Scientist: Which surface does this nanobody cover, and what are the starting sequences?

Colleague: It covers a patch of helix and loop on a peptidoglycan-binding domain-containing protein from Streptomycetaceae. Every structure and every gain, loss or tie here is a computational estimate, not a measurement.

Scientist: So we have this target: MRTLFTGITRKAGIAVAAAGIATGIMAGTATASTSAGWIGPGQTNNSHGVWCVQAAINASPVPTPILDEDGRYGSKTEAGIKAFQKYYHLTTNGKADGIVGPKTGNKVWDLDDNSTYCYTYVPTTY

And this nanobody, numbered sequentially rather than by an antibody scheme: QVQLQESGGGLVQAGGSLRLSCTYSGQTFRFSFRGWFRQAPGKERETVATISGAGNRIQYADAVKGRFTISRDNAKDTVYLEMNSLKPEDTAVYYCASLRMSRGELVPINWGQGTQVTVSS

A model of the two together, with the target as the first chain:
């Protein structure tokens, strides 16, 4: 029973997403996404979380240039996050701030298909 | 643990049509780019078509434009290649792949096993 939980092929992520937040977060994943570092200007910008954000934006219908999925935060990734936030109405006081906190992170994780890998590195409310 | 499985290959006469399917199984990369590639005997594998997760970004090789259509059904985790007006030069093993954007290029990261398409004259 090897590494079925390391970002590849886990039904647990699907079950958590389908059932909402009740069992996945309450089951006490050791690195719950409520404590994951934020992504954006002045944030920790963990490379795994940035990669998850880039992949999610590229998977989305948002009309923005395709991002390199390299886990490196830069001006192209920031612009992609802002476009993503505007598209999905994930703004604060009507403004896209380019910061992936829990609200933006919920949509990022959805587009990563509730990946258990990305759950570790993308902040969410779940 | 990611797997891509092609189906729908076979023998068809020139001018005919064929639809390839590729089913993805895995918990990651489900909405990543998908592509169809082909390799004729004695030739290198070449890109046929690519499609983004949302289906709104599609590219075709010049040799297949207007004859082939790539599409995807995310509810079924399946990507399709509709091949019309087939020619003998379309004969190849067709491979499905998932891709990521790296350094300005879509790069294959997982491959299917391939399905043979043979177009007879």
């Amino acid at each position: 029973m090897r590494t079925l939980f390391t970002g590849i092929t886990r039904k647990a992520g699907i079950a958590v997403a389908a059932a909402g937040i009740a069992t996945g977060i309450m089951a006490g994943t050791a690195t719950a996404s409520t404590s994951a570092g934020w992504i954006g200007p002045g944030q920790t910008n963990n490379s795994h979380g940035v990669w998850c954000v880039q992949a999610a934006i590229n998977a989305s219908p948002v009309p923005t240039p395709i991002l390199d999925e390299d886990g490196r935060y830069g001006s192209k990734t920031e612009a992609g996050i802002k476009a993503f936030q505007k598209y999905y109405h994930l703004t604060t006081n009507g403004k896209a701030d380019g910061i992936v906190g829990p609200k933006t992170g919920n949509k990022v994780w959805d587009l990563d298909d509730n990946s258990t890998y990305c759950y570790t590195y993308v902040p969410t409310t779940y | 643990q990611v797997q891509l499985q092609e189906s729908g290959g076979g023998l068809v006469q020139a001018g005919g049509s064929l639809r390839l399917s590729c089913t993805y199984s895995g918990q990651t990369f489900r909405f990543s780019f998908r592509g169809w590639f082909r390799q004729a005997p004695g030739k290198e594998r070449e890109t046929v078509a690519t499609i983004s997760g949302a289906g709104n970004r599609i590219q075709y090789a010049d040799a297949v434009k207007g004859r082939f259509t790539i599409s995807r059904d995310n509810a079924k985790d399946t990507v399709y290649l509709e091949m019309n007006s087939l020619k003998p030069e379309d004969t190849a093993v067709y491979y499905c792949a998932s891709l990521r954007m790296s350094r300005g290029e879509l790069v294959p990261i997982n491959w299917g096993q391939g399905t043979q398409v043979t177009v007879s004259s």

Each mutant is compared with the parent, the best design so far. What do F31I and G53L do?

Colleague: In CDR1, Phe31 rests against target Asp113; in CDR2, Gly53 grazes target Ala59. The modelled interface deteriorates. Leu53 presses on Ala59, Ile31 finds no stable partner, and the binder moves, gaining contacts through its Ser32 but losing its Arg30 salt bridge. Leucine may crowd the site.

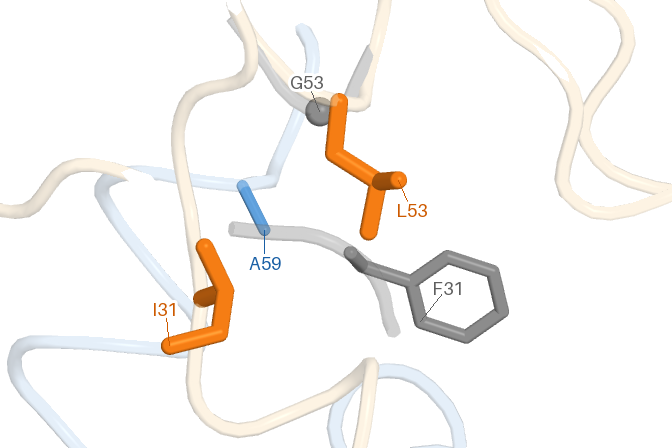
F31I and G53L near target Ala59, parent overlaid on the new pose; close-ups show old side chains gray, new ones orange and target residues blue. These views use one predicted model apiece and draw its polar contacts as dashes; the description keeps to bonds found in a majority of the models.

Scientist: And G26R with S52D?

Colleague: Gly26 in CDR1 has no lasting contact, and Ser52 in CDR2 brushes target Asn58. Predicted binding is sharply reduced. No reliable pose emerges, so contacts cannot explain why.

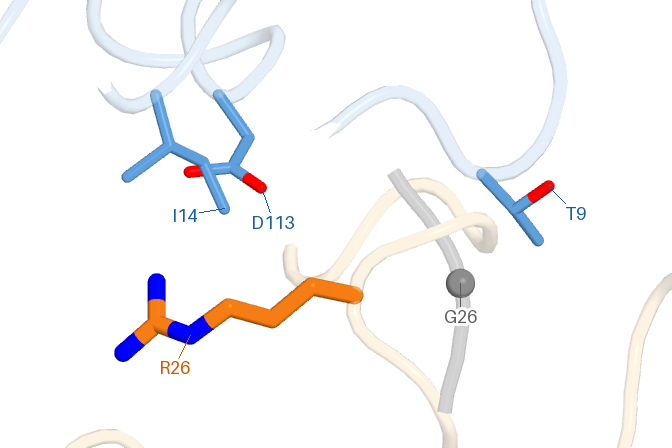
G26R overlaid on the parent's pose, with target Thr9, Ile14 and Asp113.

Scientist: What about R100K and M101Y in CDR3?

Colleague: Arg100 skims target Glu69. Met101 lies against target Ile66, Leu67 and Asp68, and bonds backbone to backbone with Glu69. The pair is computed to be very unfavorable. The binder's placement becomes uncertain; perhaps tyrosine is too bulky.

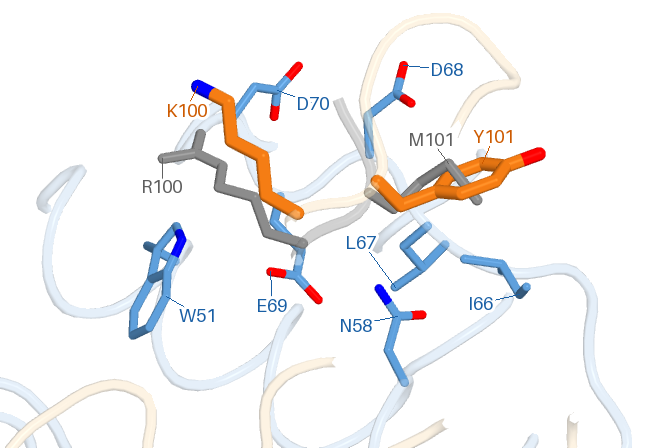
M101Y and R100K beside target Ile66 to Asp70.

Scientist: How do T28G and M101S fare?

Colleague: Thr28 in CDR1 only grazes target Ser115, while Met101 lies along that same loop. The modelled interface improves, and this becomes the parent. With the binder repositioned, Ser101 hydrogen-bonds to target Asp68 and the Leu67 backbone, keeping the Glu69 backbone bond. A small hydroxyl plausibly suits this acidic loop, though Gly28 may contribute.

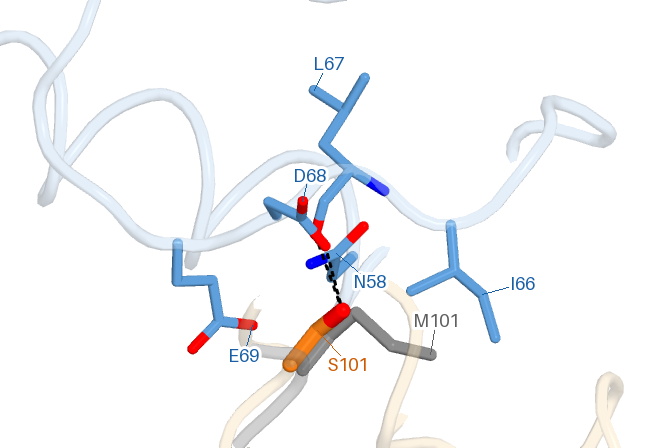
M101S with target Ile66 to Glu69.

Scientist: What happens with F31L and R57K?

Colleague: Phe31 contacts target Asp113. Arg57 in CDR2 hydrogen-bonds to target Val62 and Thr64 and leans on Ile66. Predicted binding is improved, so both mutations carry forward. Leu31 lightly touches target Ala59 and Leu111, while Lys57 bonds to the Ser60 and Val62 backbone. Leucine may prefer those nonpolar neighbors, but neither mutation is tested alone.

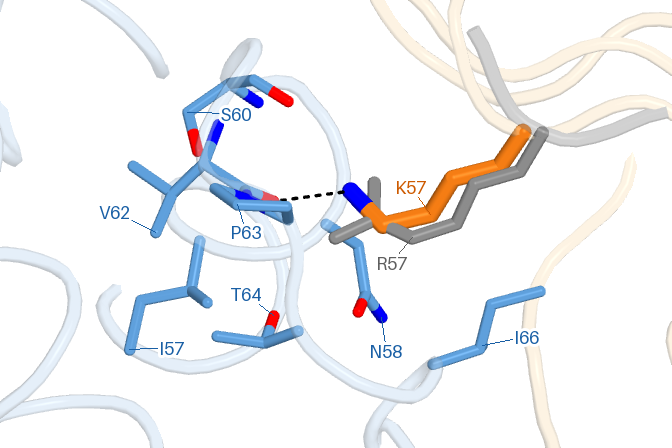
R57K with target Ser60, Val62, Thr64 and Ile66.

Scientist: And S52N with R100S?

Colleague: Ser52 hardly reaches target Asn58, and Arg100 skims target Trp51 and Glu69. The combination is computed to be favorable and becomes the parent. Asn52 hydrogen-bonds to the backbone of target Asn58 and Ser60, and Ser100 to Glu69. Leu31 settles against target Leu111, and Lys57 trades its Ile66 contact for a Thr64 backbone bond. Replacing glancing contacts with hydrogen bonds probably helps.

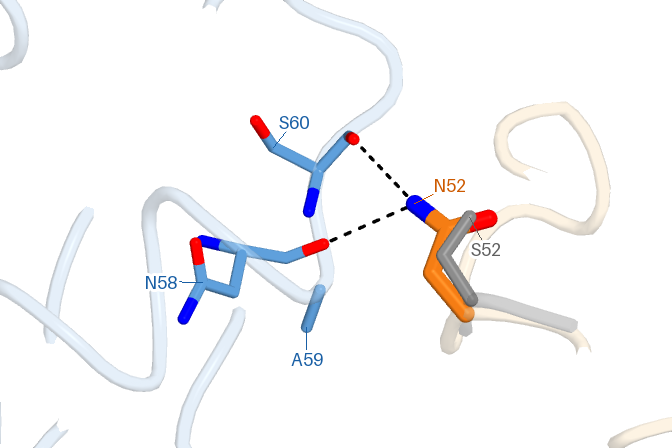
S52N beside target Asn58, Ala59 and Ser60.

Scientist: What do F29S and F33G do in CDR1?

Colleague: Phe29 sits against target Trp51, Ala55 and Asp112, and Phe33 against target Asn58 and Ile66. The modelled interface deteriorates severely. No dependable pose remains, presumably because so much hydrophobic packing disappears at once.

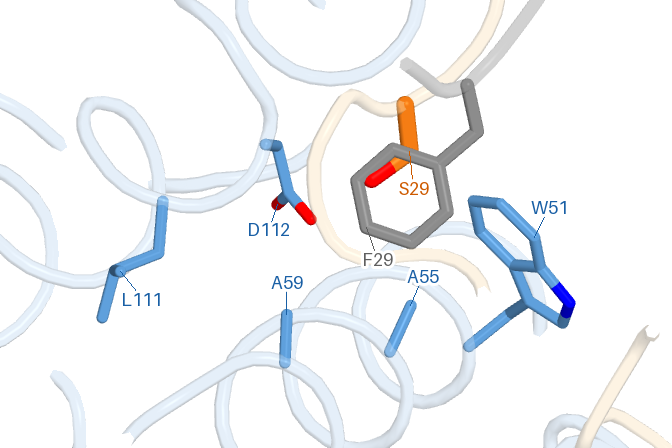
F29S overlaid on the parent's pose, with target Trp51, Ala55 and Asp112.

Scientist: How about N56S and S102W?

Colleague: Asn56 in CDR2 rests on target Pro61 and bonds to its backbone; Ser102 in CDR3 brushes target Asp68. Predicted binding is reduced. The binder shifts and Trp102 reaches target Asp70, but Ser56 loses the Pro61 bond, which may outweigh the added packing.

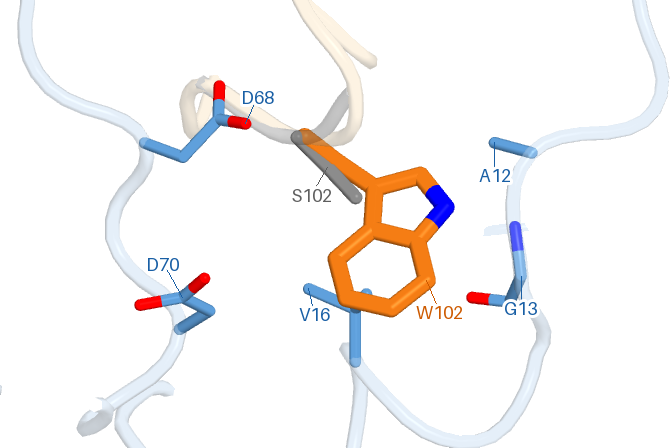
S102W near target Asp68 and Asp70, parent overlaid on the new pose.

Scientist: And G53F with Q59L?

Colleague: Gly53 grazes target Ala59, and the binder's Gln59 grazes target Ile66. This mutant is computed to be unfavorable. Phe53 meets Ala59, Leu59 has no stable contact, and the binder is displaced. Again, position 53 seems short of room.

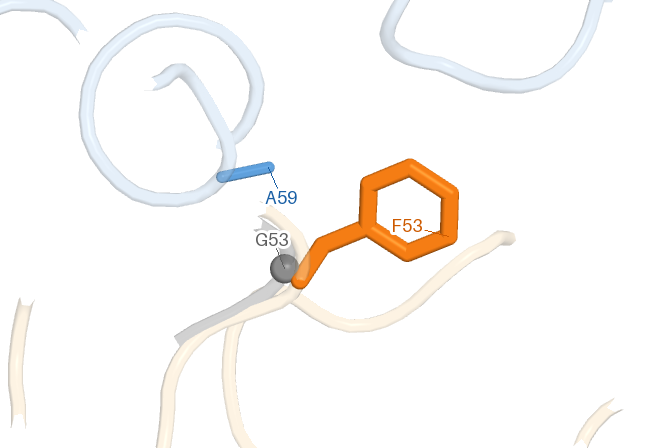
G53F at target Ala59, parent overlaid on the new pose.

Scientist: What comes of N56I and S100K?

Colleague: Asn56 bonds to the backbone of target Pro61, and Ser100 to target Glu69. Predicted binding is greatly reduced. Ile56 still touches Pro61 but cannot make that bond, and Lys100 scarcely reaches Glu69 despite their opposite charges. Losing both hydrogen bonds is a plausible cause.

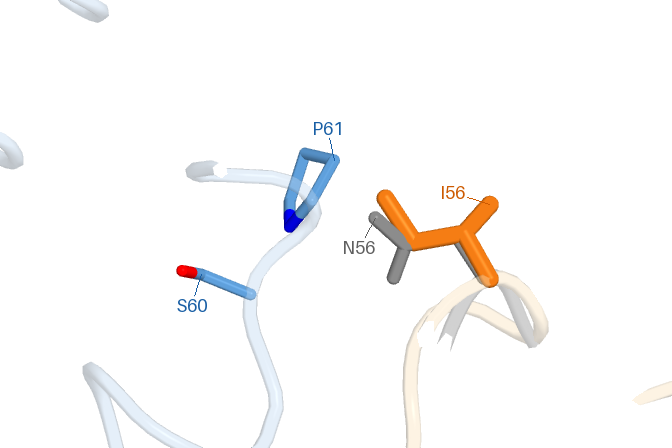
N56I beside target Ser60 and Pro61.

Scientist: And R30S with S100M?

Colleague: Arg30 in CDR1 forms a salt bridge with target Asp113, and Ser100 bonds to target Glu69. Predicted binding is essentially unchanged, so the parent stays. Ser30 hydrogen-bonds to Asp113, Met100 lies against Glu69, and the repositioned binder gains backbone bonds that may offset the losses.

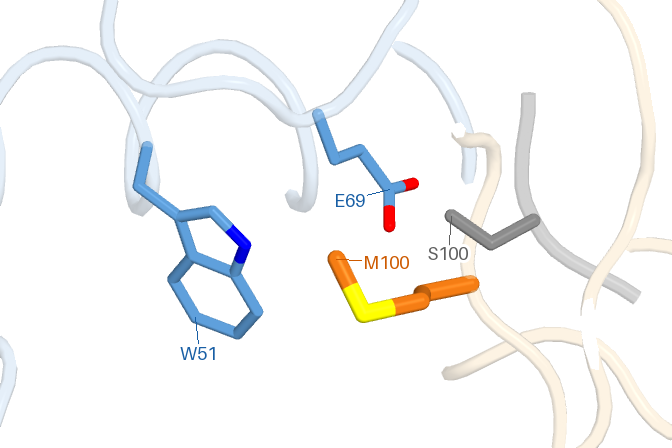
S100M with target Trp51 and Glu69.

Scientist: What about R30K and G53P?

Colleague: Arg30 pairs with target Asp113, and Gly53 lies just by target Ala59. The modelled interface deteriorates. Lys30 keeps the charge but not the bridge, Pro53 presses on Ala59, and Leu31 leaves target Leu111. Since the bridge appears replaceable, I suspect the proline.

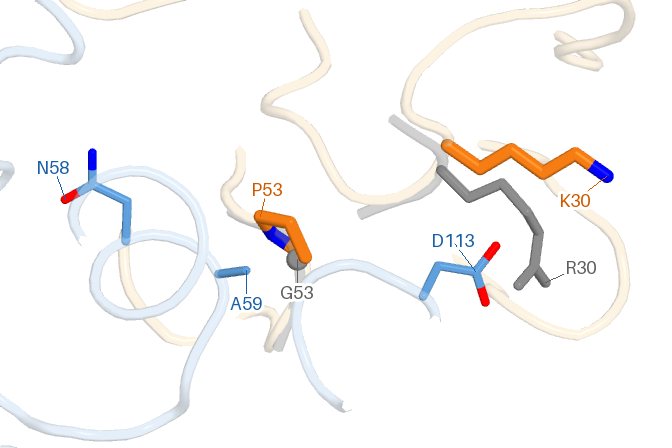
R30K and G53P with target Asn58, Ala59 and Asp113.

Scientist: How do F33I and S102T compare?

Colleague: Phe33 contacts target Asn58 and Ile66, while Ser102 brushes target Asp68. The pair is computed to be about neutral and is not kept. Ile33 retains only Ile66, which Lys57 also touches again, and Thr102 stays peripheral. An aliphatic side chain apparently suffices at 33.

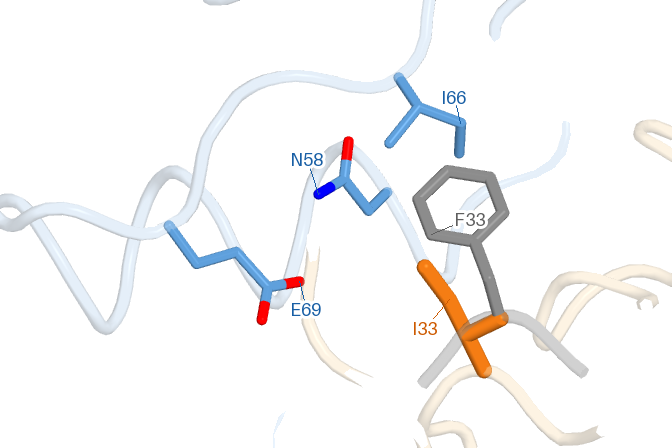
F33I with target Asn58, Ile66 and Glu69.

Scientist: And F29I with S101E?

Colleague: Phe29 spans target Trp51, Ala55 and Asp112; Ser101 bonds to target Asp68 and the Glu69 backbone. Predicted binding is strongly reduced. Ile29 keeps only Trp51, and Glu101 brings a negative charge close to Asp68. Lost packing and repulsion could both matter.

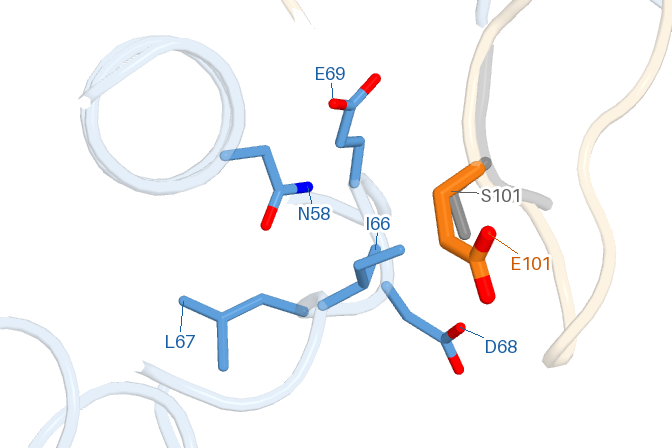
S101E along target Ile66 to Glu69, parent overlaid on the new pose.

Scientist: What do S101R and R103I do?

Colleague: Both old residues hydrogen-bond to target Asp68, Arg103 through its backbone. The mutant is computed to be highly unfavorable. Arg101 forms a salt bridge with Asp68, yet Ile103 loses its bond, as does Lys57 with target Thr64. A long side chain at 101 may disturb the fit even when its charge is complementary.

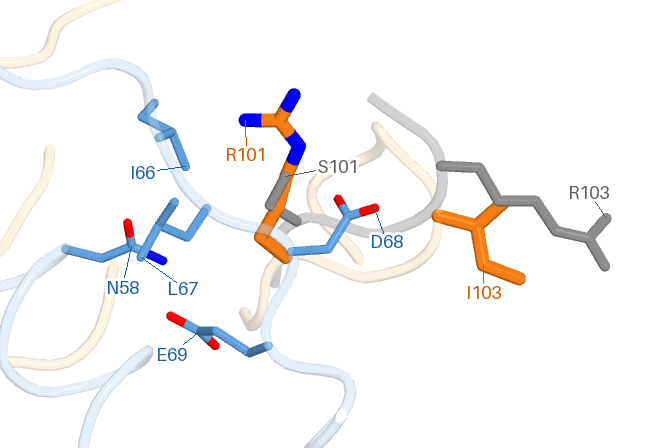
S101R and R103I beside target Ile66 to Glu69.

Scientist: And F33L with R103N?

Colleague: Phe33 rests on target Asn58 and Ile66, and the Arg103 backbone bonds to target Asp68. The modelled interface holds roughly steady, leaving the parent in place. Leu33 keeps Ile66 and Asn103 keeps the bond, suggesting that the backbone matters more than the charge at 103.

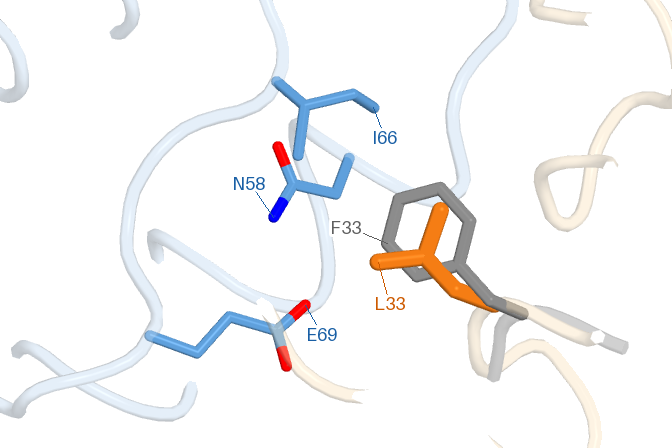
F33L with target Asn58, Ile66 and Glu69.

Scientist: What happens with the reversions N52S and S101M?

Colleague: Asn52 bonds to the backbone of target Asn58 and Ser60, and Ser101 to target Asp68 and Glu69. Predicted binding is reduced. Met101 regains its packing, but the side-chain hydrogen bonds at both positions vanish, which supports their value together without separating them.

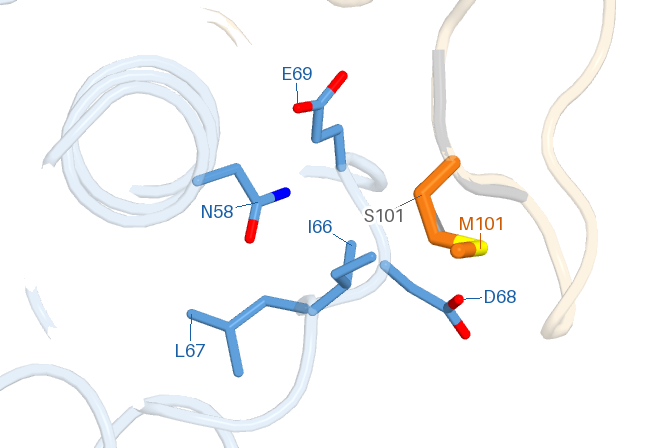
S101M along target Ile66 to Glu69.

Scientist: Which design comes out best overall?

Colleague: The one carrying T28G, F31L, S52N, R57K, R100S and M101S. Its predicted binding is greatly improved over the start, with a confidently modelled interface: QVQLQESGGGLVQAGGSLRLSCTYSGQGFRLSFRGWFRQAPGKERETVATINGAGNKIQYADAVKGRFTISRDNAKDTVYLEMNSLKPEDTAVYYCASLSSSRGELVPINWGQGTQVTVSS

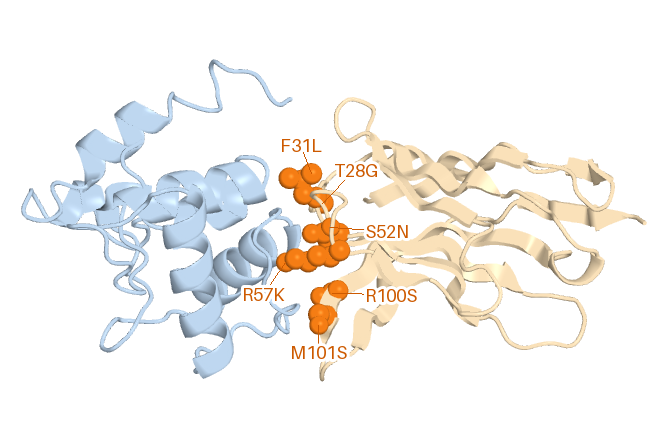
The final complex, target pale blue and binder pale orange, with side chains that differ from the start as orange spheres.

Scientist: So what does this target want from a binder?

Colleague: Mutations come in pairs, so single preferences are inferences. In CDR1, the predictions favor phenylalanine at 29 against target Trp51 and Ala55, leucine at 31 by Leu111, and a sizeable hydrophobic residue at 33 on Ile66. Arginine or serine at 30 can engage target Asp113.

In CDR2, they favor hydrogen bonds to the target backbone from Asn58 to Thr64, supplied by the binder's Asn52, Asn56, Lys57 and Ala54 backbone. In CDR3, they favor serine at 101 and backbone bonds from 103 and 104 to target Asp68, with serine or perhaps methionine at 100 beside Glu69.

They argue against anything larger than glycine at 53, smaller residues at 29, loss of the amide at 56, lysine at 100, and long or bulky side chains at 101, whatever their charge.